User: What surface of the target does this binder cover? The target is the phosphocarrier protein of [Clostridium] aminophilum.

Target sequence: MISEQVILGVPEGLHLRPANRLCNIAIGFQSSITFRVRESDYNAKSVLSTLGACIRFGDTFEIRCDGPDEQEALKAMCEAVRGELT

Starting binder: DLLIEKQAAKVEALLLKAFDKAESPAEERVLESIAWKLVRAMNPELSVSEKVRLVEEAHDEYVNNLDTKSKDAKEFLKHLERLIELIKAQQ

Predicted starting complex, target first:
């Protein structure tokens, strides 16, 4: 399991459209991928879970990846969260 | 409950399909409003009746605001109704 603290770089926040884009990236990996926000865990592979995390522009949260492709998963998710979801 | 989780995942997939096919910003706003009701229904601290009410409200919002005649719409509403039935069975 590996993890990284990130800051959301998506100006509109993780509403449904950017949450769906992030989820589609997450689903491409075998590893489990979770967001840790305010002591709660959310499933990055579920768009409804991701939406419910209520992550806003500039919020800090943790991405956790656990599995055979965890390094690639963490890299892709961090890049997406930082700015590729607009 | 594994059955509820599987049914919720099917509902989520169909919601996203509808969102990707939305033809206007107004349709997108309705579908996002539906998504938020489903998110609220996922709260494990809610009673069965509160969860059912939220999913029923999501169903009604779809019927009142979106086309219900397409194959995709019929499939989504069918799976919402199934989700409601599975949640009720927890009582």

Advisor: The binder's first two helices cover a largely helical patch: the target's Leu16, Arg17 and Asn20, plus a stretch from Ser46 to Cys54 that includes Val47, Leu48 and Leu51. All structures and outcomes here are computed, with no laboratory measurement behind them.

User: In helix 2, the binder's Ala35 rests against the target's Leu16. Does A35G weaken or strengthen predicted binding?

Advisor: It weakens it greatly, and the model cannot place the binder with confidence. Glycine removes the methyl group and makes a helix more flexible, either of which could be responsible.

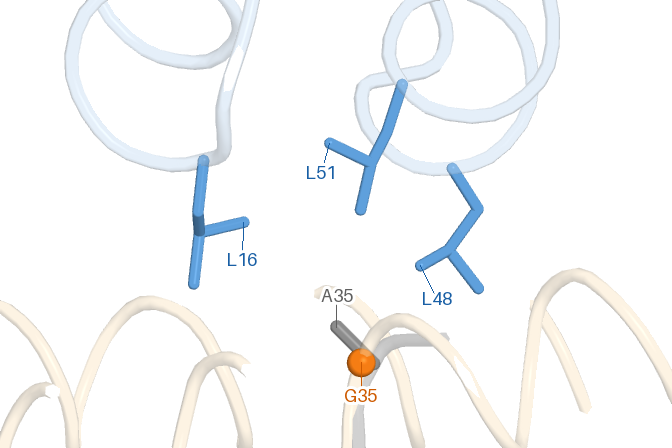
A35G with the target's Leu16, Leu48 and Leu51; close-ups show the old side chain in gray, the new in orange and target residues in blue. Dashes in these pictures mark polar contacts in a single prediction; the text follows the consensus of the predictions, so the two can differ.

User: Also in helix 2, Val39 meets the target's Leu48 and Leu51. Tell me whether V39I affects binding.

Advisor: It seems to: predicted binding falls sharply. Isoleucine reaches both leucines, but the binder's Ala35 loses the target's Leu16, and Glu32 loses its hydrogen bond to that residue's backbone. The extra carbon may wedge the helix away.

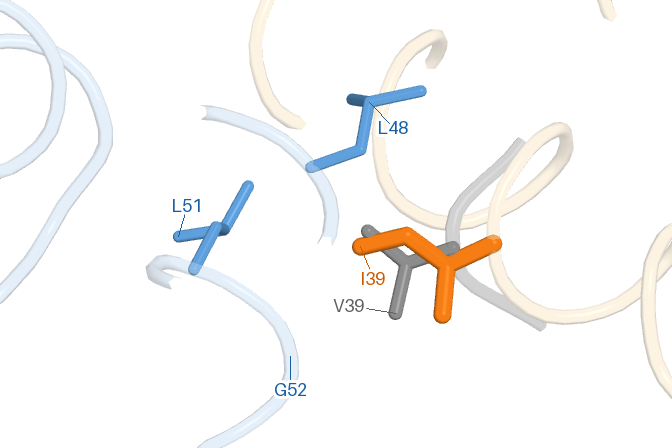
V39I with the target's Leu48, Leu51 and Gly52.

User: Leu15, in the binder's helix 1, only grazes the target's Leu48. Does L15E make a better or a worse binder?

Advisor: A much worse one, as modelled. Glutamate just brushes the target's Leu16, and the binder's Val39 loses Leu51. A charge beside these hydrophobic residues is probably costly, even with little direct contact.

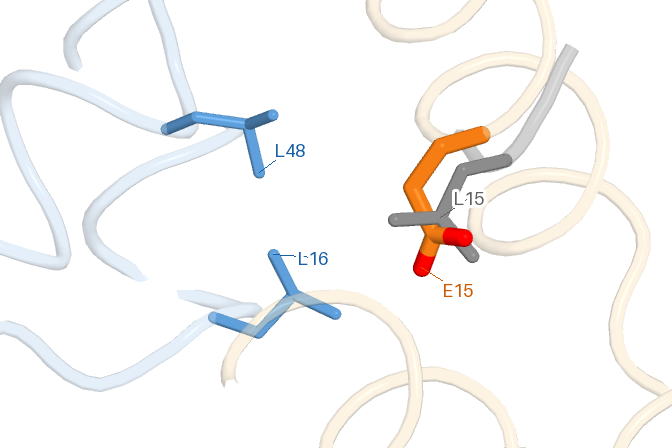
L15E with the target's Leu16 and Leu48.

User: Back at the binder's Ala35, against the target's Leu16, would A35V strengthen the grip?

Advisor: No, the predicted grip weakens. Valine keeps that contact, and the binder's Glu12 gains a hydrogen bond to the target's Leu48 backbone. However, the binder's Trp36 loses Gly52 and Cys54, and its Met42 loses Leu48, suggesting that the added bulk shifts helix 2.

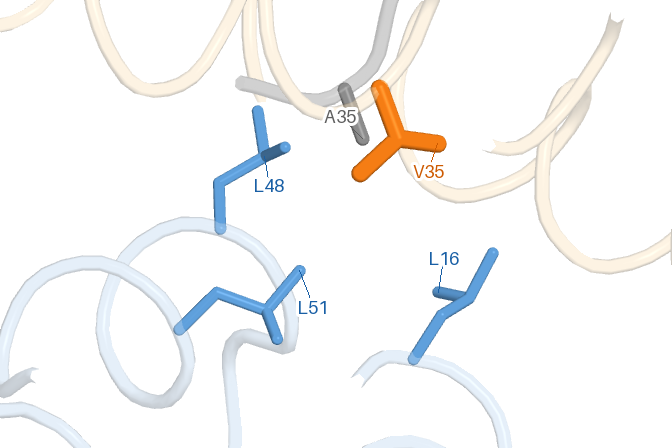
A35V with the target's Leu16, Leu48 and Leu51.

User: Glu28, in the binder's helix 2, forms a salt bridge with the target's Arg17. Is binding enhanced by E28Q?

Advisor: No, it is predicted to diminish. Glutamine hardly reaches Arg17. It is similar in size but neutral, so the missing charge is the likely cause.

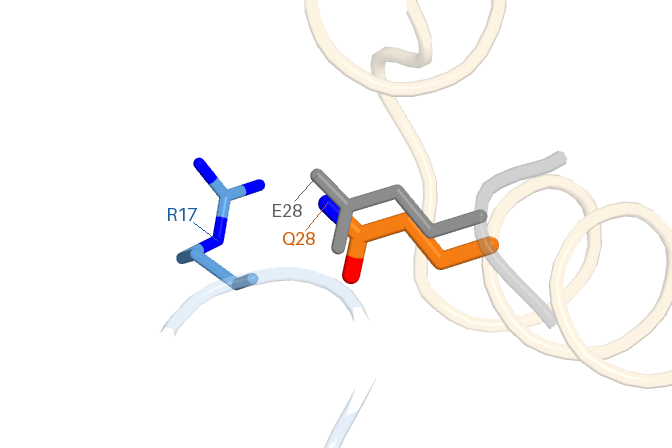
E28Q with the target's Arg17.

User: What is your best estimate for E28M, replacing that same salt-bridging glutamate?

Advisor: It weakens binding greatly, by this estimate. Methionine only skims Arg17, and the binder's Trp36 loses the target's Gly52. Lacking both charge and a polar tip, it is presumably an even poorer partner for arginine.

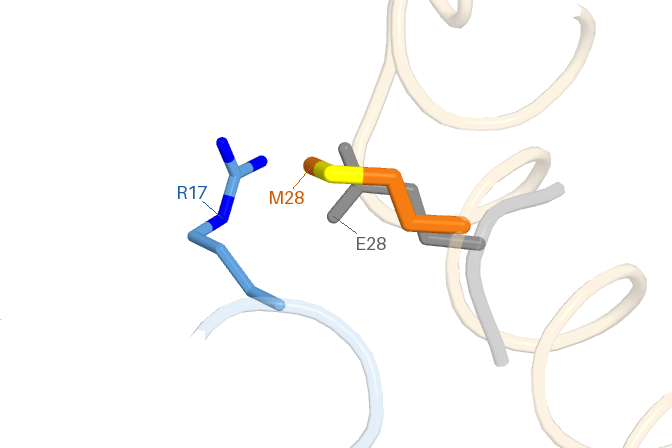
E28M with the target's Arg17.

User: In helix 2, the binder's Glu32 touches the target's Leu16 and hydrogen-bonds to its backbone. Does E32R weaken or strengthen binding?

Advisor: It severely weakens predicted binding, leaving no reliable placement. Glutamate can accept a hydrogen bond from a backbone NH, and arginine's side chain cannot, which may explain the loss.

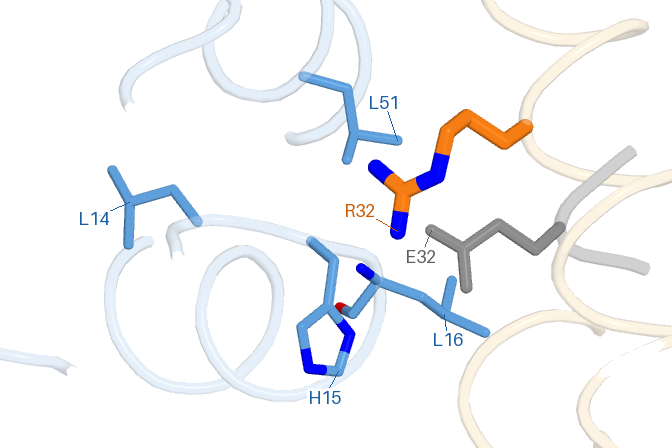
E32R with the target's Leu14, His15, Leu16 and Leu51.

User: Trp36, on that helix, covers the target's Leu51, Gly52 and Cys54. Does W36F affect binding?

Advisor: It seems to: predicted binding weakens. Phenylalanine retains only Leu51, though the binder's Glu32 gains contact with the target's His15. The smaller ring apparently cannot span the patch.

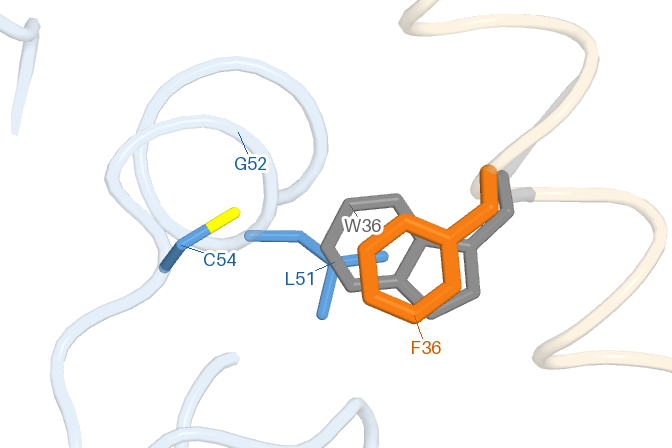
W36F with the target's Leu51, Gly52 and Cys54.

User: In helix 1, the binder's Phe19 lies against the target's Leu16 and Arg17. Is F19Y a better or a worse binder?

Advisor: A worse one, in the prediction. Tyrosine keeps both contacts, so they don't explain the drop. Perhaps there is little room for the added hydroxyl.

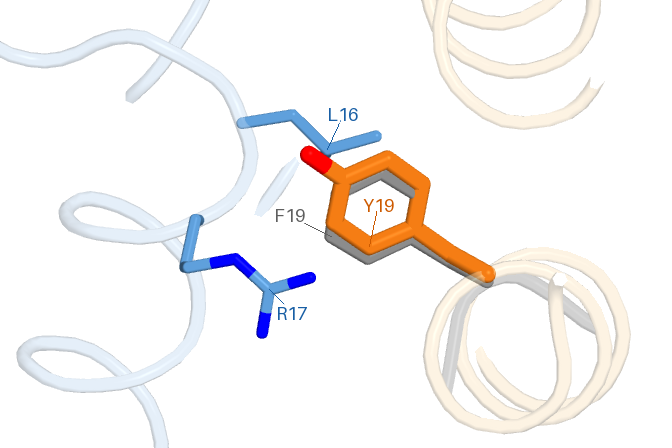
F19Y with the target's Leu16 and Arg17.

User: Would A35I, replacing the alanine beside the target's Leu16, strengthen the grip?

Advisor: No, the modelled grip weakens. Isoleucine keeps the contact, but the binder's Glu32 loses its backbone hydrogen bond, its Trp36 loses the target's Gly52, and its own Leu16 loses Asn20. As with valine, a branched side chain seems too bulky.

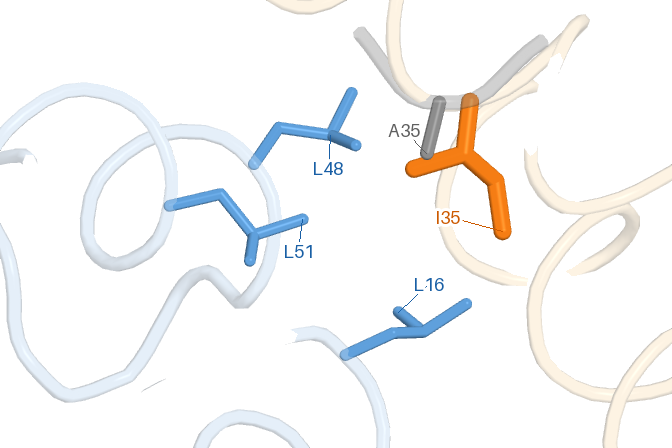
A35I with the target's Leu16, Leu48 and Leu51.

User: Is binding enhanced by E32K, at the glutamate bonded to the target's Leu16 backbone?

Advisor: No, predicted binding is heavily diminished, and the binder's position becomes uncertain. Like arginine, lysine cannot accept that hydrogen bond, and its positive charge may be unwelcome near the target's Arg17.

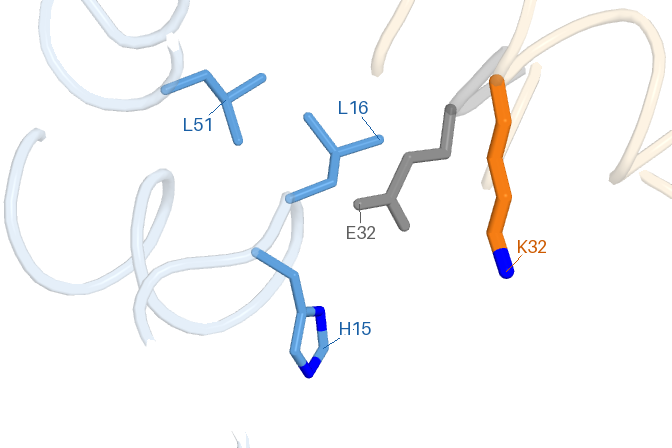
E32K with the target's His15, Leu16 and Leu51.

User: Would you estimate that E28L, at the salt bridge with the target's Arg17, strengthens, weakens or preserves binding?

Advisor: It weakens it greatly, by this estimate, with no dependable arrangement of the complex. All three neutral replacements fare worse, which points to a need for negative charge.

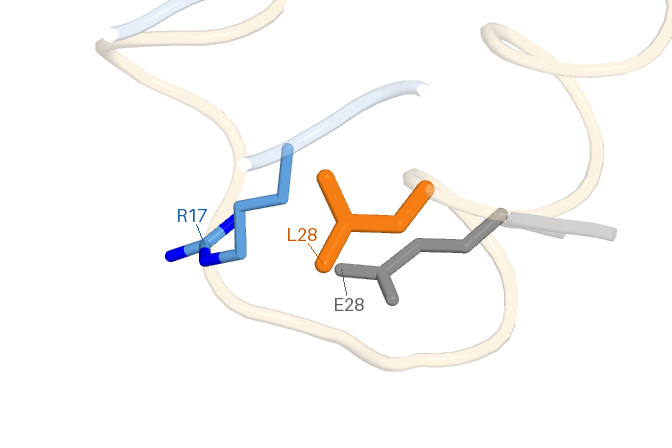
E28L with the target's Arg17.

User: Does E32L weaken or strengthen binding, given that the binder's Glu32 both touches and hydrogen-bonds to the target's Leu16?

Advisor: It weakens predicted binding drastically, and again the model is unsure where the binder sits. Leucine is neutral, so added positive charge cannot explain every loss here. The missing hydrogen-bond acceptor fits all three. The starting binder is still the best design so far.

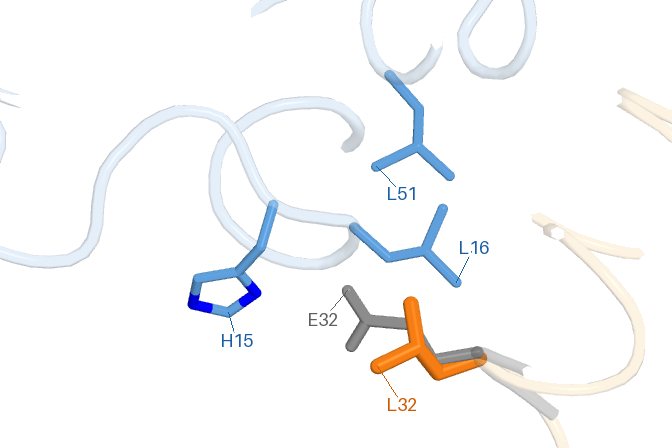
E32L with the target's His15, Leu16 and Leu51.

User: Tell me whether F19L, replacing the ring against the target's Leu16 and Arg17, affects binding.

Advisor: It seems to: predicted binding improves. Leucine keeps both contacts, and its backbone hydrogen-bonds to Arg17. The binder's Glu28 also nestles against Arg17, and Glu32 reaches His15. A smaller side chain probably lets the surfaces settle closer. This candidate becomes the best design so far.

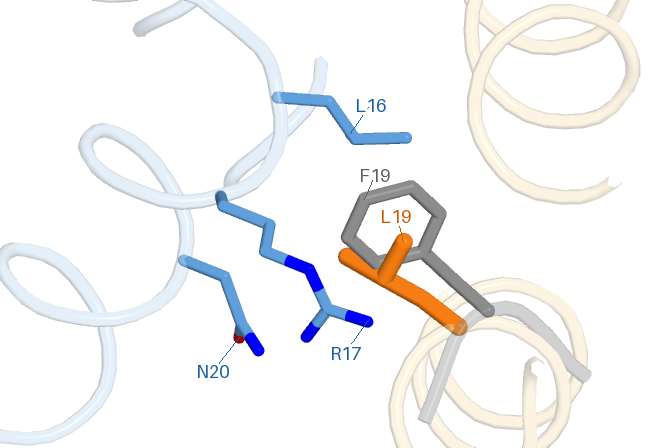
F19L with the target's Leu16, Arg17 and Asn20.

User: The binder's own Leu16, in helix 1, touches the target's Asn20 and Val47. With F19L kept, does L16H make a better or a worse binder?

Advisor: A worse one, as computed. Histidine touches Asn20 and hydrogen-bonds to it and to the target's Asn24, but gives up Val47. The binder's Leu19 gains Asn20, while its Val39 loses Leu51. The new polar bonds apparently don't repay the lost hydrophobic contact with Val47.

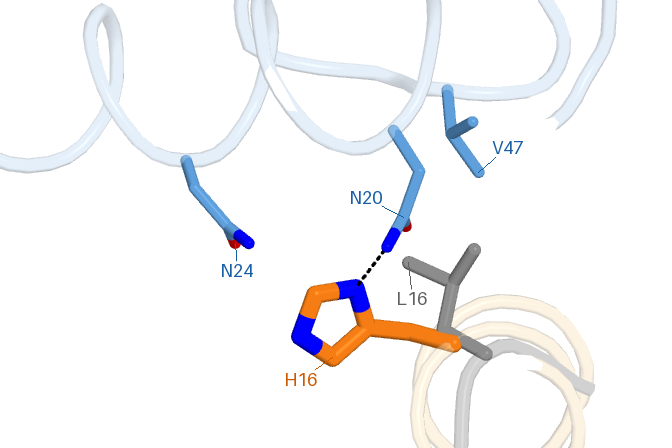
L16H with the target's Asn20, Asn24 and Val47.

User: Would L16V, replacing that same leucine beside Asn20 and Val47, strengthen the grip of the F19L design?

Advisor: Yes, it strengthens predicted binding. Valine keeps Val47 and releases Asn20, which the binder's Leu19 now touches. The binder's Val39 trades Leu51 for Gly52. Histidine causes similar shifts, so the advantage probably lies in holding Val47 with a compact hydrophobic group. The best design so far now carries both edits.

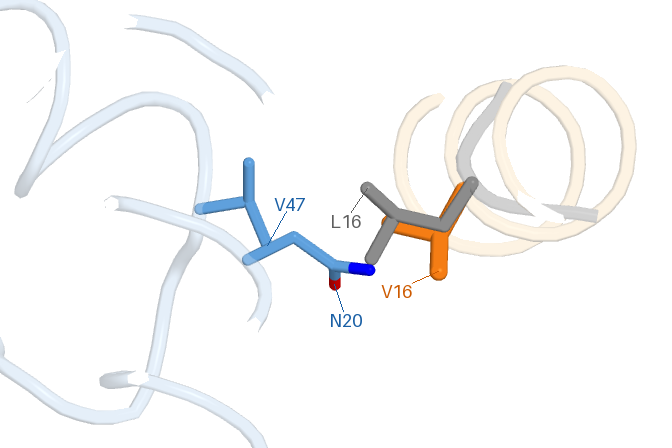
L16V with the target's Asn20 and Val47.

User: Lys78, in the binder's helix 4, has no lasting contact with the target. Is binding enhanced by adding K78R?

Advisor: No, it is essentially unaltered in the prediction. Arginine keeps the charge and likewise stays clear of the target. The edit is not carried forward.

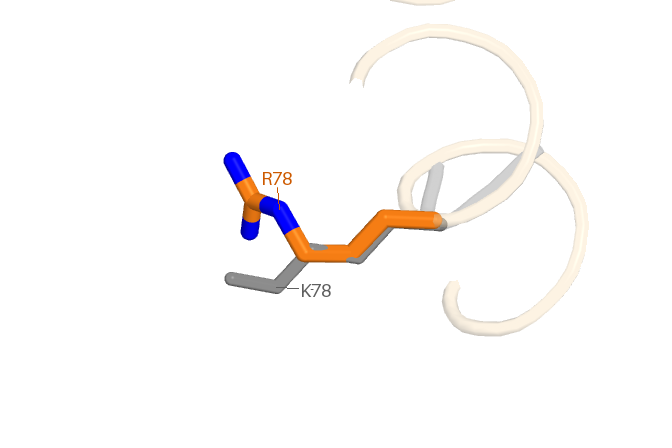
K78R, with no target residue close enough to draw.

User: Which design is best overall, and what does this target want?

Advisor: The best combines F19L and L16V. It is predicted to bind far better than the start, with a confidently modelled interface.

Final binder: DLLIEKQAAKVEALLVKALDKAESPAEERVLESIAWKLVRAMNPELSVSEKVRLVEEAHDEYVNNLDTKSKDAKEFLKHLERLIELIKAQQ

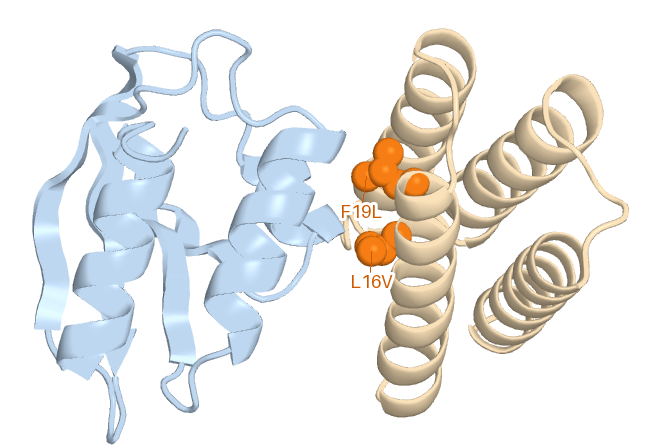
The final complex, with the target in pale blue, the binder in pale orange and side chains that differ from the start as orange spheres.

The predictions favor two acidic anchors on the binder: Glu28 paired with the target's Arg17, and Glu32 hydrogen-bonded to the target's His15 and Leu16 backbone. Around them they favor closely fitted hydrophobic residues: Val16 against Val47, Leu19 against the target's Leu16, Arg17 and Asn20, a small Ala35 against that same leucine, a broad Trp36 over Leu51, Gly52 and Cys54, and Val39 against Leu48 and Gly52.

Other binder contacts are untested by edits: Glu12 hydrogen-bonds to the target's Ser46 and Val47 backbone, Asp20 hydrogen-bonds to Asn20, and Leu38 and Met42 lean on Leu48.

On the binder, the predictions argue against giving up either acidic anchor, adding bulk at 19, 35 or 39, shrinking Trp36, or placing glycine at 35, glutamate at 15 or histidine at 16.